Designing a nanobody against a bacterial lactonase family protein

The target is a lactonase family protein from Gammaproteobacteria, and the sequence used here may be just one domain of it. The binder is a nanobody, a single antibody domain with three variable loops, CDR1 to CDR3.

Target sequence: ADKSRDVSFKHGSGPRHMVFSPNGKQAYITAEMRSEIVTFNVQDGHLKKVAELKLVHEDKTPEFKSASGIILSPNGKYVIAANRGADNKFLVFKIQQNGLLGQPQVYKANGIEPRAFSFDESGKYLYVTNVYSNNISLFRFDTKNGSLKPLGDAAKISTPTDIKFF

Starting nanobody: QVQLQESGGGLVQAGGSLRLSCAASGNISSIFLMGWYRQAPGKEREFVAGIFSNGNTLYADSVKGRFTISRDNAKNTVYLQMNSLKPEDTAVYYCAVLLHGRGLSFDAPDYWGQGTQVTVSS

Backbone model:
């Protein structure tokens, strides 16, 4: 069998790397080594690859990783991923009617090495940890069109790797 | 706010079968996925099987063909039929839930059960 189309489920403890579409028909996975986001159908008990999109316009070999994480917006309409390393950007993808991701809207992360990002409970504010610039960036998220408006730093802390809201 | 109650674990010989149940209660109106993870001694927790609210299923490669997940929507209960059990299936099995309106993250379920031990002897 062609194992390049399957996803191993033995990696259960790392940062968030996969989210499901709200209708349960797709999964979206960041491919760390290729700076890509890959769309799979949930089909016949497996994940079957159906599309991929680059997280960067230009290769900067060998250094790019997309391991910052992937999240679903609280309204279920957008997938947000970060490119880290030399090109610290957010990509906001609309989930299209067919479950494929549209062309991304691209925003600066306002920090170096974005690692984790999380929405607050309202779904209108996105917090981002930036490991090498020692800050937590704050953005206003427009739930209607997926845009991110920078609001500056929420905090400056040493080597932030995760954010948890209560 | 969501409670998960597992049952059906136990000791079984290799080649045997067990059926696990997980009943969800509390604020369960928006369950997106119910499923099972397991953790063997000295190993990390791993996904086993899940059933989505749309009826789709997903299985780990190591169990596909041997385990079957099903759901009774009226009871908010999922079942894991485990056939052709191997010693490698020995683990604590945890029920887990992802809710709509949350992150829908494969690696971070919103709620976990307490776990039920499955032991498969040679």
């Amino acid at each position: 069998a062609d194992k390049s189309r399957d996803v191993s489920f033995k990696h259960g403890s790392g940062p968030r790397h996969m989210v499901f579409s709200p209708n349960g028909k797709q999964a979206y996975i960041t491919a760390e080594m290729r700076s890509e986001i890959v769309t799979f159908n949930v089909q016949d008990g497996h994940l079957k690859k159906v599309a991929e999109l680059k997280l960067v316009h230009e290769d900067k070999t060998p250094e790019f990783k997309s391991a910052s994480g992937i999240i679903l917006s609280p309204n279920g309409k957008y997938v947000i991923a970060a490119n880290r390393g030399a090109d610290n950007k957010f990509l906001v993808f609309k989930i299209q009617q067919n479950g494929l991701l549209g062309q991304p809207q691209v925003y600066k992360a306002n920090g170096i090495e974005p690692r984790a990002f999380s929405f607050d409970e309202s779904g209108k504010y996105l917090y981002v940890t930036n490991v090498y610039s020692n800050n937590i960036s704050l953005f206003r998220f427009d739930t209607k069109n997926g845009s991110l408006k920078p609001l500056g730093d929420a905090a400056k802390i040493s080597t932030p790797t995760d954010i948890k809201f209560f | 706010q969501v409670q998960l109650q597992e049952s059906g674990g136990g000791l079984v010989q290799a080649g045997g079968s067990l059926r696990l149940s997980c009943a969800a209660s509390g604020n369960i109106s928006s369950i997106f996925l119910m499923g099972w993870y397991r953790q063997a001694p000295g190993k990390e927790r791993e996904f086993v099987a899940g059933i989505f609210s749309n009826g789709n299923t997903l299985y780990a490669d190591s169990v596909k063909g041997r385990f079957t997940i099903s759901r009774d929507n009226a009871k908010n209960t999922v079942y894991l039929q485990m056939n052709s059990l191997k010693p490698e299936d020995t683990a604590v099995y945890y029920c887990a839930v992802l809710l709509h309106g949350r992150g829908l993250s494969f690696d971070a379920p919103d709620y976990w059960g307490q776990g039920t031990q499955v032991t498969v002897s040679s």

The site combines strand residues of the target, including Met18, Val19, Phe20, Val42, His46, Leu47 and Leu72, with loop residues Arg16, His17, Ser21 to Lys25, Asp44 and Gly45. Numbering is sequential along each chain and follows no antibody scheme.

Every structure and outcome here is computed, and none comes from a binding measurement. Each design makes one replacement in the reference, the best nanobody so far, and is compared with it.

Design 1. Changing phenylalanine 32 to isoleucine in CDR1 gives a nanobody that is predicted to bind far worse. Phe32 rests against the target's Phe20, Pro22 and Gly24, and with isoleucine the model cannot settle on a binding position. A flat ring probably covers this patch in a way that a shorter, branched side chain cannot.

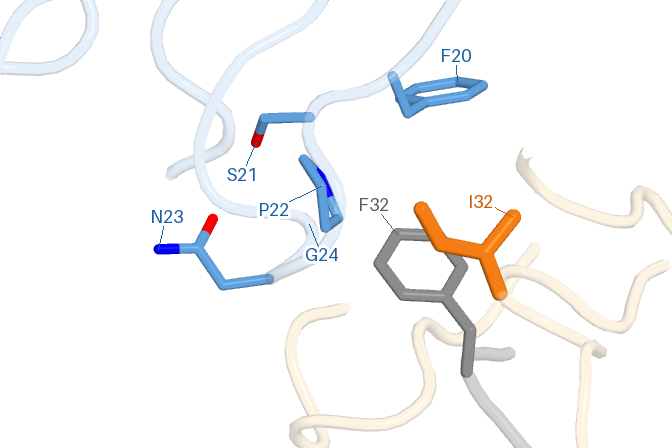
Phenylalanine 32 to isoleucine beside target Phe20, Pro22 and Gly24, with the old side chain gray, the new one orange and the target's residues blue. Each close-up shows one of several predicted models, with close polar atoms joined by dashes; the text goes by what most predictions agree on, which may be fewer bonds.

Design 2. With leucine 98 changed to aspartate in CDR3, the modelled interaction gets much weaker. Leu98 touches the ring of target Phe20, whereas the variant has no reliable placement. Burying a charge against a hydrophobic ring is a likely cost.

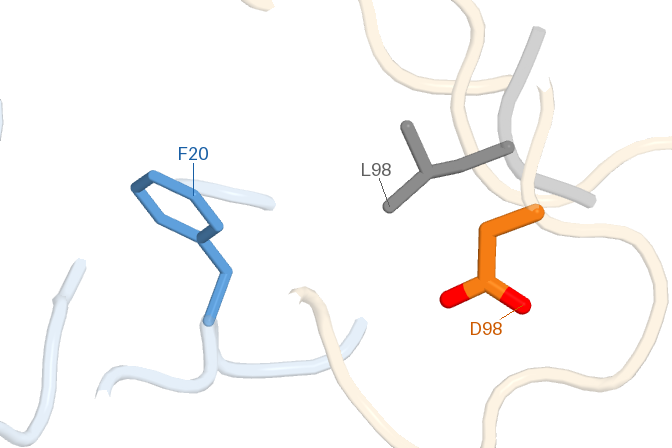
Leucine 98 to aspartate, with target Phe20.

Design 3. Replacing glycine 103 with serine in CDR3 makes the nanobody more likely to bind, by the model. Both residues only graze the target's Val19 and Leu72, so the contacts do not explain the gain. Serine allows fewer backbone shapes than glycine and may steady the loop. This design becomes the reference.

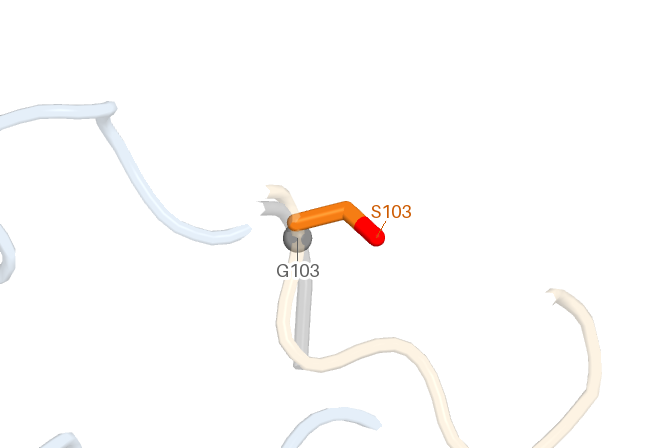
Glycine 103 to serine, with no target residue near enough to be drawn.

Design 4. The replacement of leucine 98 with phenylalanine is predicted to bind much worse. Leucine's contact with target Phe20 gives way to an uncertain complex, although the new side chain is also hydrophobic. Taken with the aspartate result, this suggests that the position needs leucine's size and shape as well as its nonpolar character.

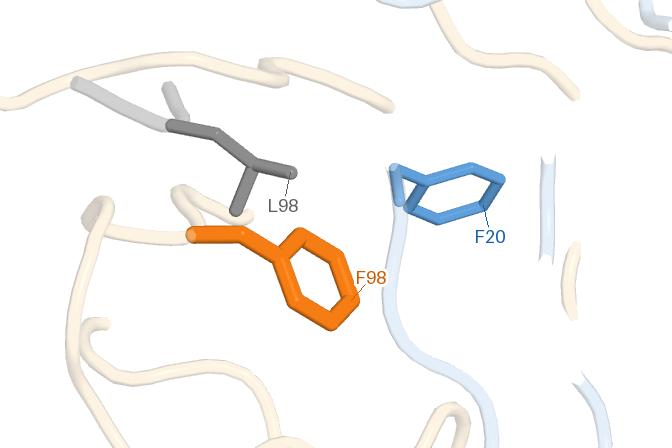
Leucine 98 to phenylalanine, with target Phe20.

Design 5. When asparagine 54 goes to tyrosine in CDR2, the model rates binding as far less likely. Asn54 hydrogen-bonds to the backbone of target Asn23, and the tyrosine variant cannot be placed with confidence. A short amide can reach a nearby backbone group, while tyrosine's hydroxyl, at the far end of a bulky ring, would probably overshoot it.

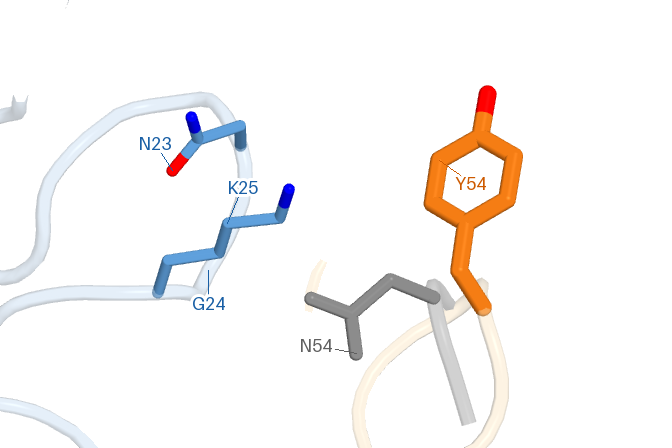
Asparagine 54 to tyrosine, laid onto the reference's pose beside target Asn23, Gly24 and Lys25.

Design 6. Changing asparagine 56 to leucine, also in CDR2, greatly weakens the modelled interaction. In the reference, Asn56 hydrogen-bonds to the backbone of target Gly24. Leucine is similar in size, but its side chain cannot make that bond, which may be why no convincing complex emerges.

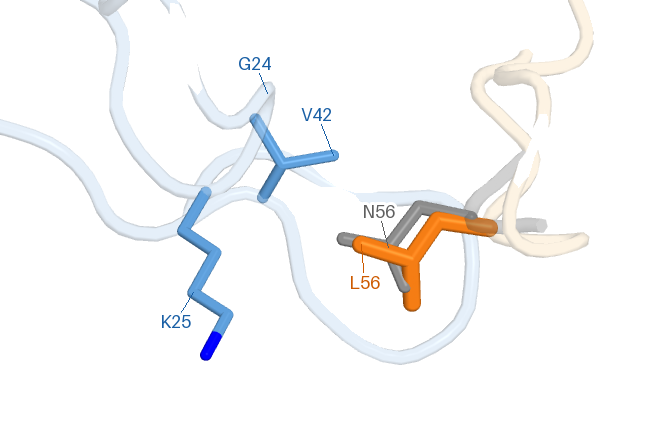
Asparagine 56 to leucine, laid onto the reference's pose beside target Gly24, Lys25 and Val42.

Design 7. With leucine 58 changed to phenylalanine in CDR2, the nanobody is predicted to bind far worse. Leu58 nestles among the target's Phe9, Phe20, His46 and Leu47, and the variant finds no dependable fit. A spot with so many neighbours may have no room for a larger, rigid ring.

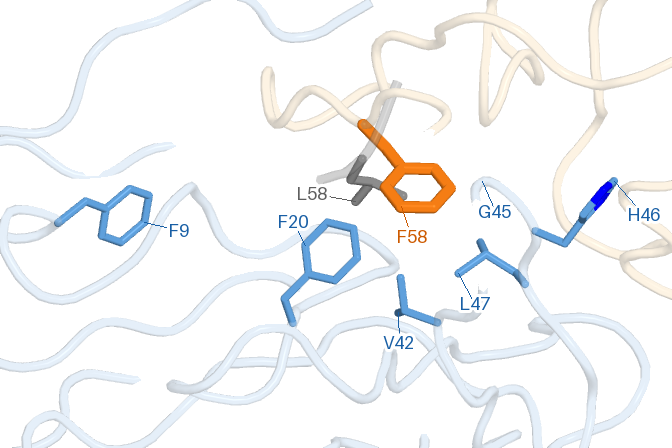
Leucine 58 to phenylalanine among target Phe9, Phe20, His46 and Leu47.

Design 8. Replacing leucine 104 with glutamine in CDR3 makes binding much less likely, by the model. Leu104 pairs its backbone with that of target Phe20 and lays its side chain against Phe20, Pro22 and Leu72. Glutamine keeps the pairing and adds hydrogen bonds to the backbone of Phe20 and Ser21, but the hydrophobic packing disappears, as does the contact between the binder's Phe32 and target Pro22. The added polar bonds apparently cannot make up for the lost packing.

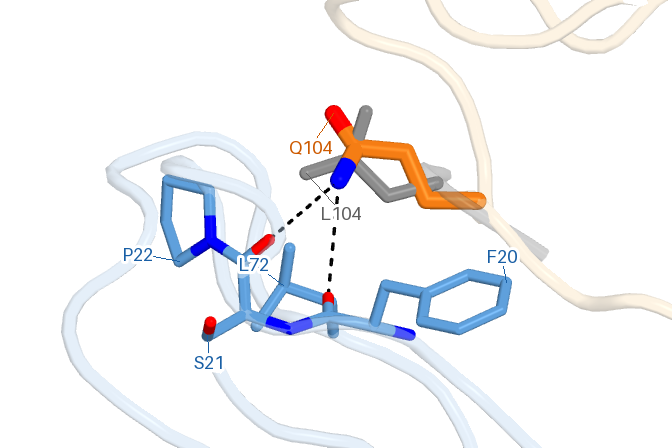
Leucine 104 to glutamine, with target Phe20, Ser21, Pro22 and Leu72.

Design 9. Changing leucine 104 to tryptophan is predicted to bind worse. Tryptophan preserves the backbone pairing with target Phe20 and still touches Pro22 and Leu72, but it packs against Val19 in place of Phe20. Nearby, the hydrogen bond to target Met18's backbone passes from the binder's Phe106 to Ser105. The loss is milder than with glutamine, which suggests that hydrophobic character helps here and that leucine's size fits better.

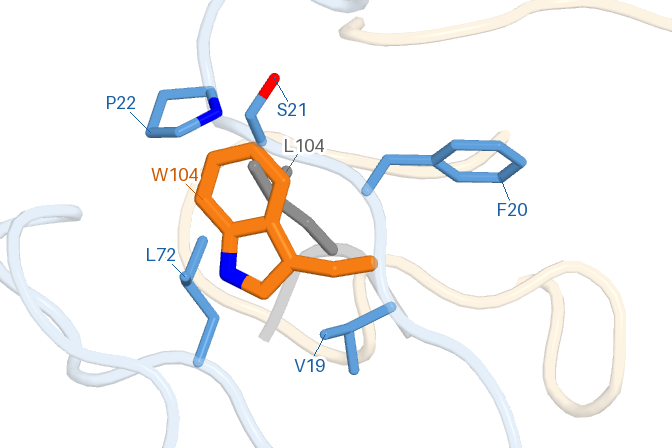
Leucine 104 to tryptophan, with target Val19, Phe20, Pro22 and Leu72.

Design 10. The modelled interaction gets far weaker when aspartate 107 goes to leucine in CDR3. Asp107 lies against target Arg16, and the variant's position on the target is unresolved. A negative side chain plausibly suits the neighbourhood of a positive arginine better than a hydrocarbon does.

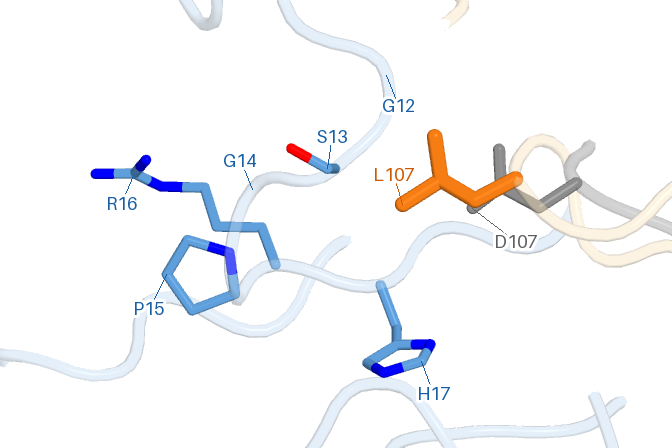
Aspartate 107 to leucine near target Pro15, Arg16 and His17.

Design 11. With arginine 102 changed to phenylalanine in CDR3, the nanobody is much less likely to bind, by the model. Arg102 only brushes target Leu72, yet the variant yields no trustworthy complex. So faint a contact does not account for the loss.

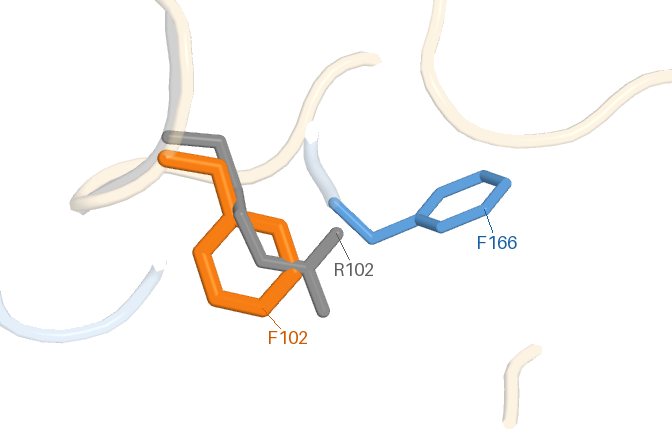
Arginine 102 to phenylalanine, laid onto the reference's pose near target Phe166.

Design 12. Replacing tyrosine 59 with threonine in CDR2 is predicted to bind far worse. The backbone hydrogen bond with target Gly45 survives, but tyrosine's packing against that residue does not. The binder's Lys64 also loses its bond to the backbone of target Asp44, while Phe106 and Asp107 lose touch with target Phe9 and Arg16. Such scattered losses suggest that the ring helps seat the whole nanobody.

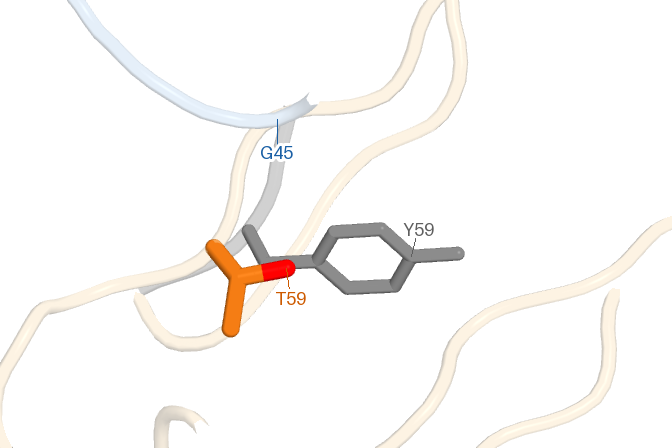
Tyrosine 59 to threonine, with target Gly45.

Design 13. When phenylalanine 106 goes to leucine in CDR3, the modelled interaction gets stronger. Leucine still packs against target Met18 and Phe20, but gives up the contact with Phe9 and the backbone pairing with Met18. The binder's Ser105 now touches Met18 and hydrogen-bonds to its backbone. Elsewhere, the binder's Leu33 and Leu104 stop packing against Phe20, and Leu58 against Phe9.

The smaller side chain may let CDR3 settle more comfortably along the target strand. The new Ser105 bond is not a full explanation, since it also appears in design 9. This design, which keeps Ser103, becomes the reference.

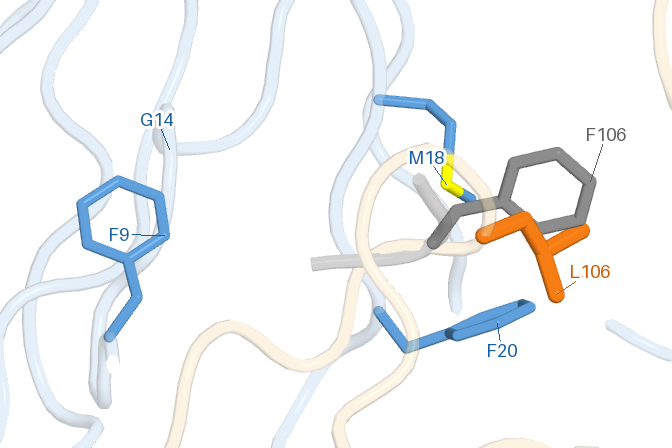
Phenylalanine 106 to leucine, with target Phe9, Met18 and Phe20.

Design 14. Changing aspartate 107 to leucine in this new reference makes binding far less likely, by the model. Asp107 now hydrogen-bonds to both the backbone and the side chain of target His17. Leucine can do neither, and again the complex is uncertain. In both settings, this part of the site seems to call for a polar partner.

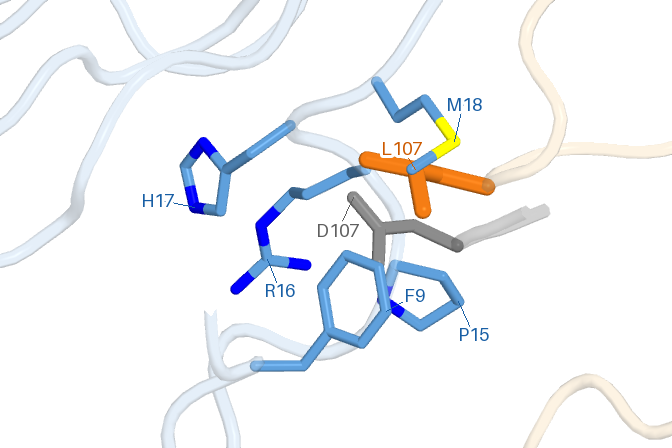
Aspartate 107 to leucine near target Arg16, His17 and Met18.

Design 15. With serine 105 changed to valine in CDR3, the nanobody is predicted to bind much worse. Serine touches target Met18 and hydrogen-bonds to its backbone, whereas valine packs against Val19. The binder's Leu106 gains a backbone pairing with Met18, but Lys64 and Asp107 lose their bonds to the backbone of target Asp44 and His17. A small residue with a hydroxyl probably holds the loop in a better position than a branched, nonpolar one.

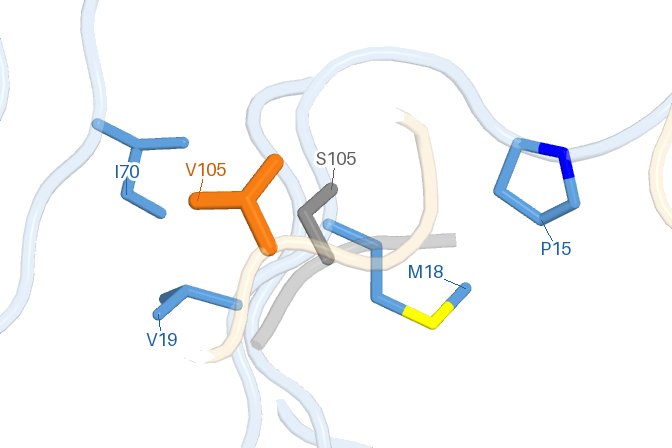
Serine 105 to valine, with target Met18 and Val19.

Design 16. Replacing serine 103 with aspartate sharply weakens the modelled interaction. Ser103 makes only glancing contact with target Val19 and Leu72, and the aspartate variant has no well-defined placement. The contacts give no clear cause, though a charge may be unwelcome near these hydrophobic residues, where both glycine and serine are accepted.

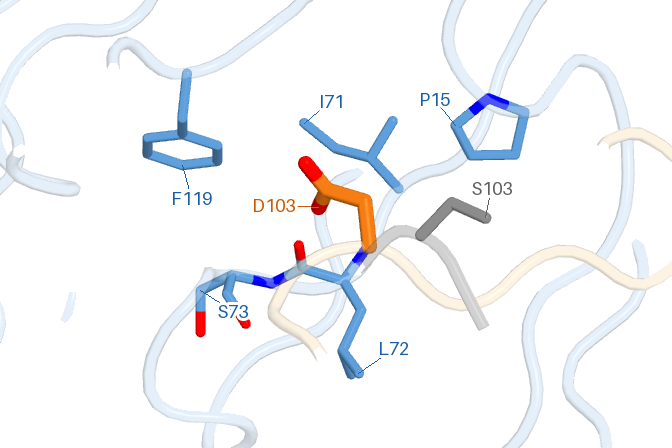
Serine 103 to aspartate, laid onto the reference's pose near target Ile71, Leu72 and Ser73.

Design 17. Changing phenylalanine 52 to isoleucine in CDR2 leaves predicted binding about the same. Isoleucine keeps the contacts with target Phe20 and Gly24 but no longer reaches Val42. The binder's Asn56 now touches Val42 and bonds to its backbone, and Leu33 returns to target Phe20, while Phe32 loses target Pro22. These shifts appear to cancel out, and the reference keeps Phe52.

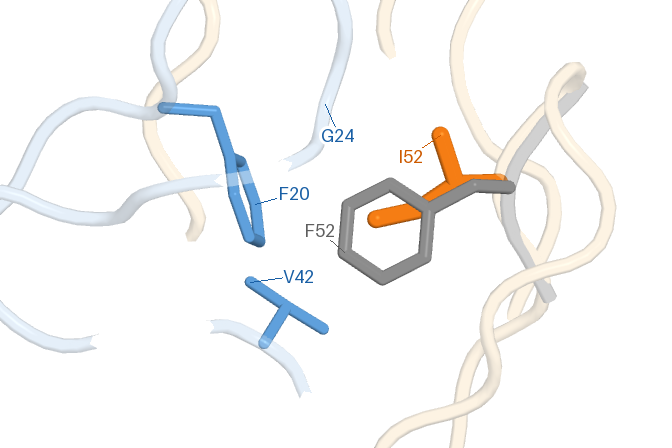
Phenylalanine 52 to isoleucine, with target Phe20, Gly24 and Val42.

The best nanobody overall is design 13, which carries glycine 103 to serine and phenylalanine 106 to leucine. It is predicted to bind far better than the starting nanobody, and the model is confident of its interface.

Final nanobody: QVQLQESGGGLVQAGGSLRLSCAASGNISSIFLMGWYRQAPGKEREFVAGIFSNGNTLYADSVKGRFTISRDNAKNTVYLQMNSLKPEDTAVYYCAVLLHGRSLSLDAPDYWGQGTQVTVSS

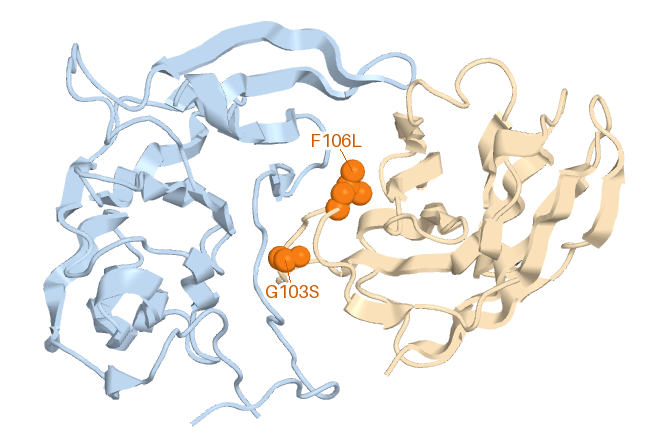
The whole final complex, with the target pale blue, the binder pale orange and the side chains that differ from the start as orange spheres.

What the predictions favor against this target is a closely fitted hydrophobic surface around its Phe20. On the binder, that means an aromatic ring at 32 and leucines at 58, 98, 104 and 106, with either phenylalanine or isoleucine at 52. Leucine is preferred to a larger aromatic residue at all four of its positions.

Around this core, the predictions favor small polar side chains and bonds to the target's backbone. The binder's Asn54 and Asn56 serve the loop around target Asn23 and Gly24, Ser105 meets Met18, and Asp107 meets His17. The binder's Leu104 and Tyr59 pair their backbones with target Phe20 and Gly45, and position 59 does much better with its ring. Lys64, which is never varied, bonds to target Asp44 and His46. Serine at 103 and arginine at 102 are favored despite hardly touching the target.

The changes to avoid, by the model, are extra bulk in the leucine positions, a charge at 98 or 103, a polar side chain at 104, and hydrophobic replacements at 54, 56, 102, 105 or 107.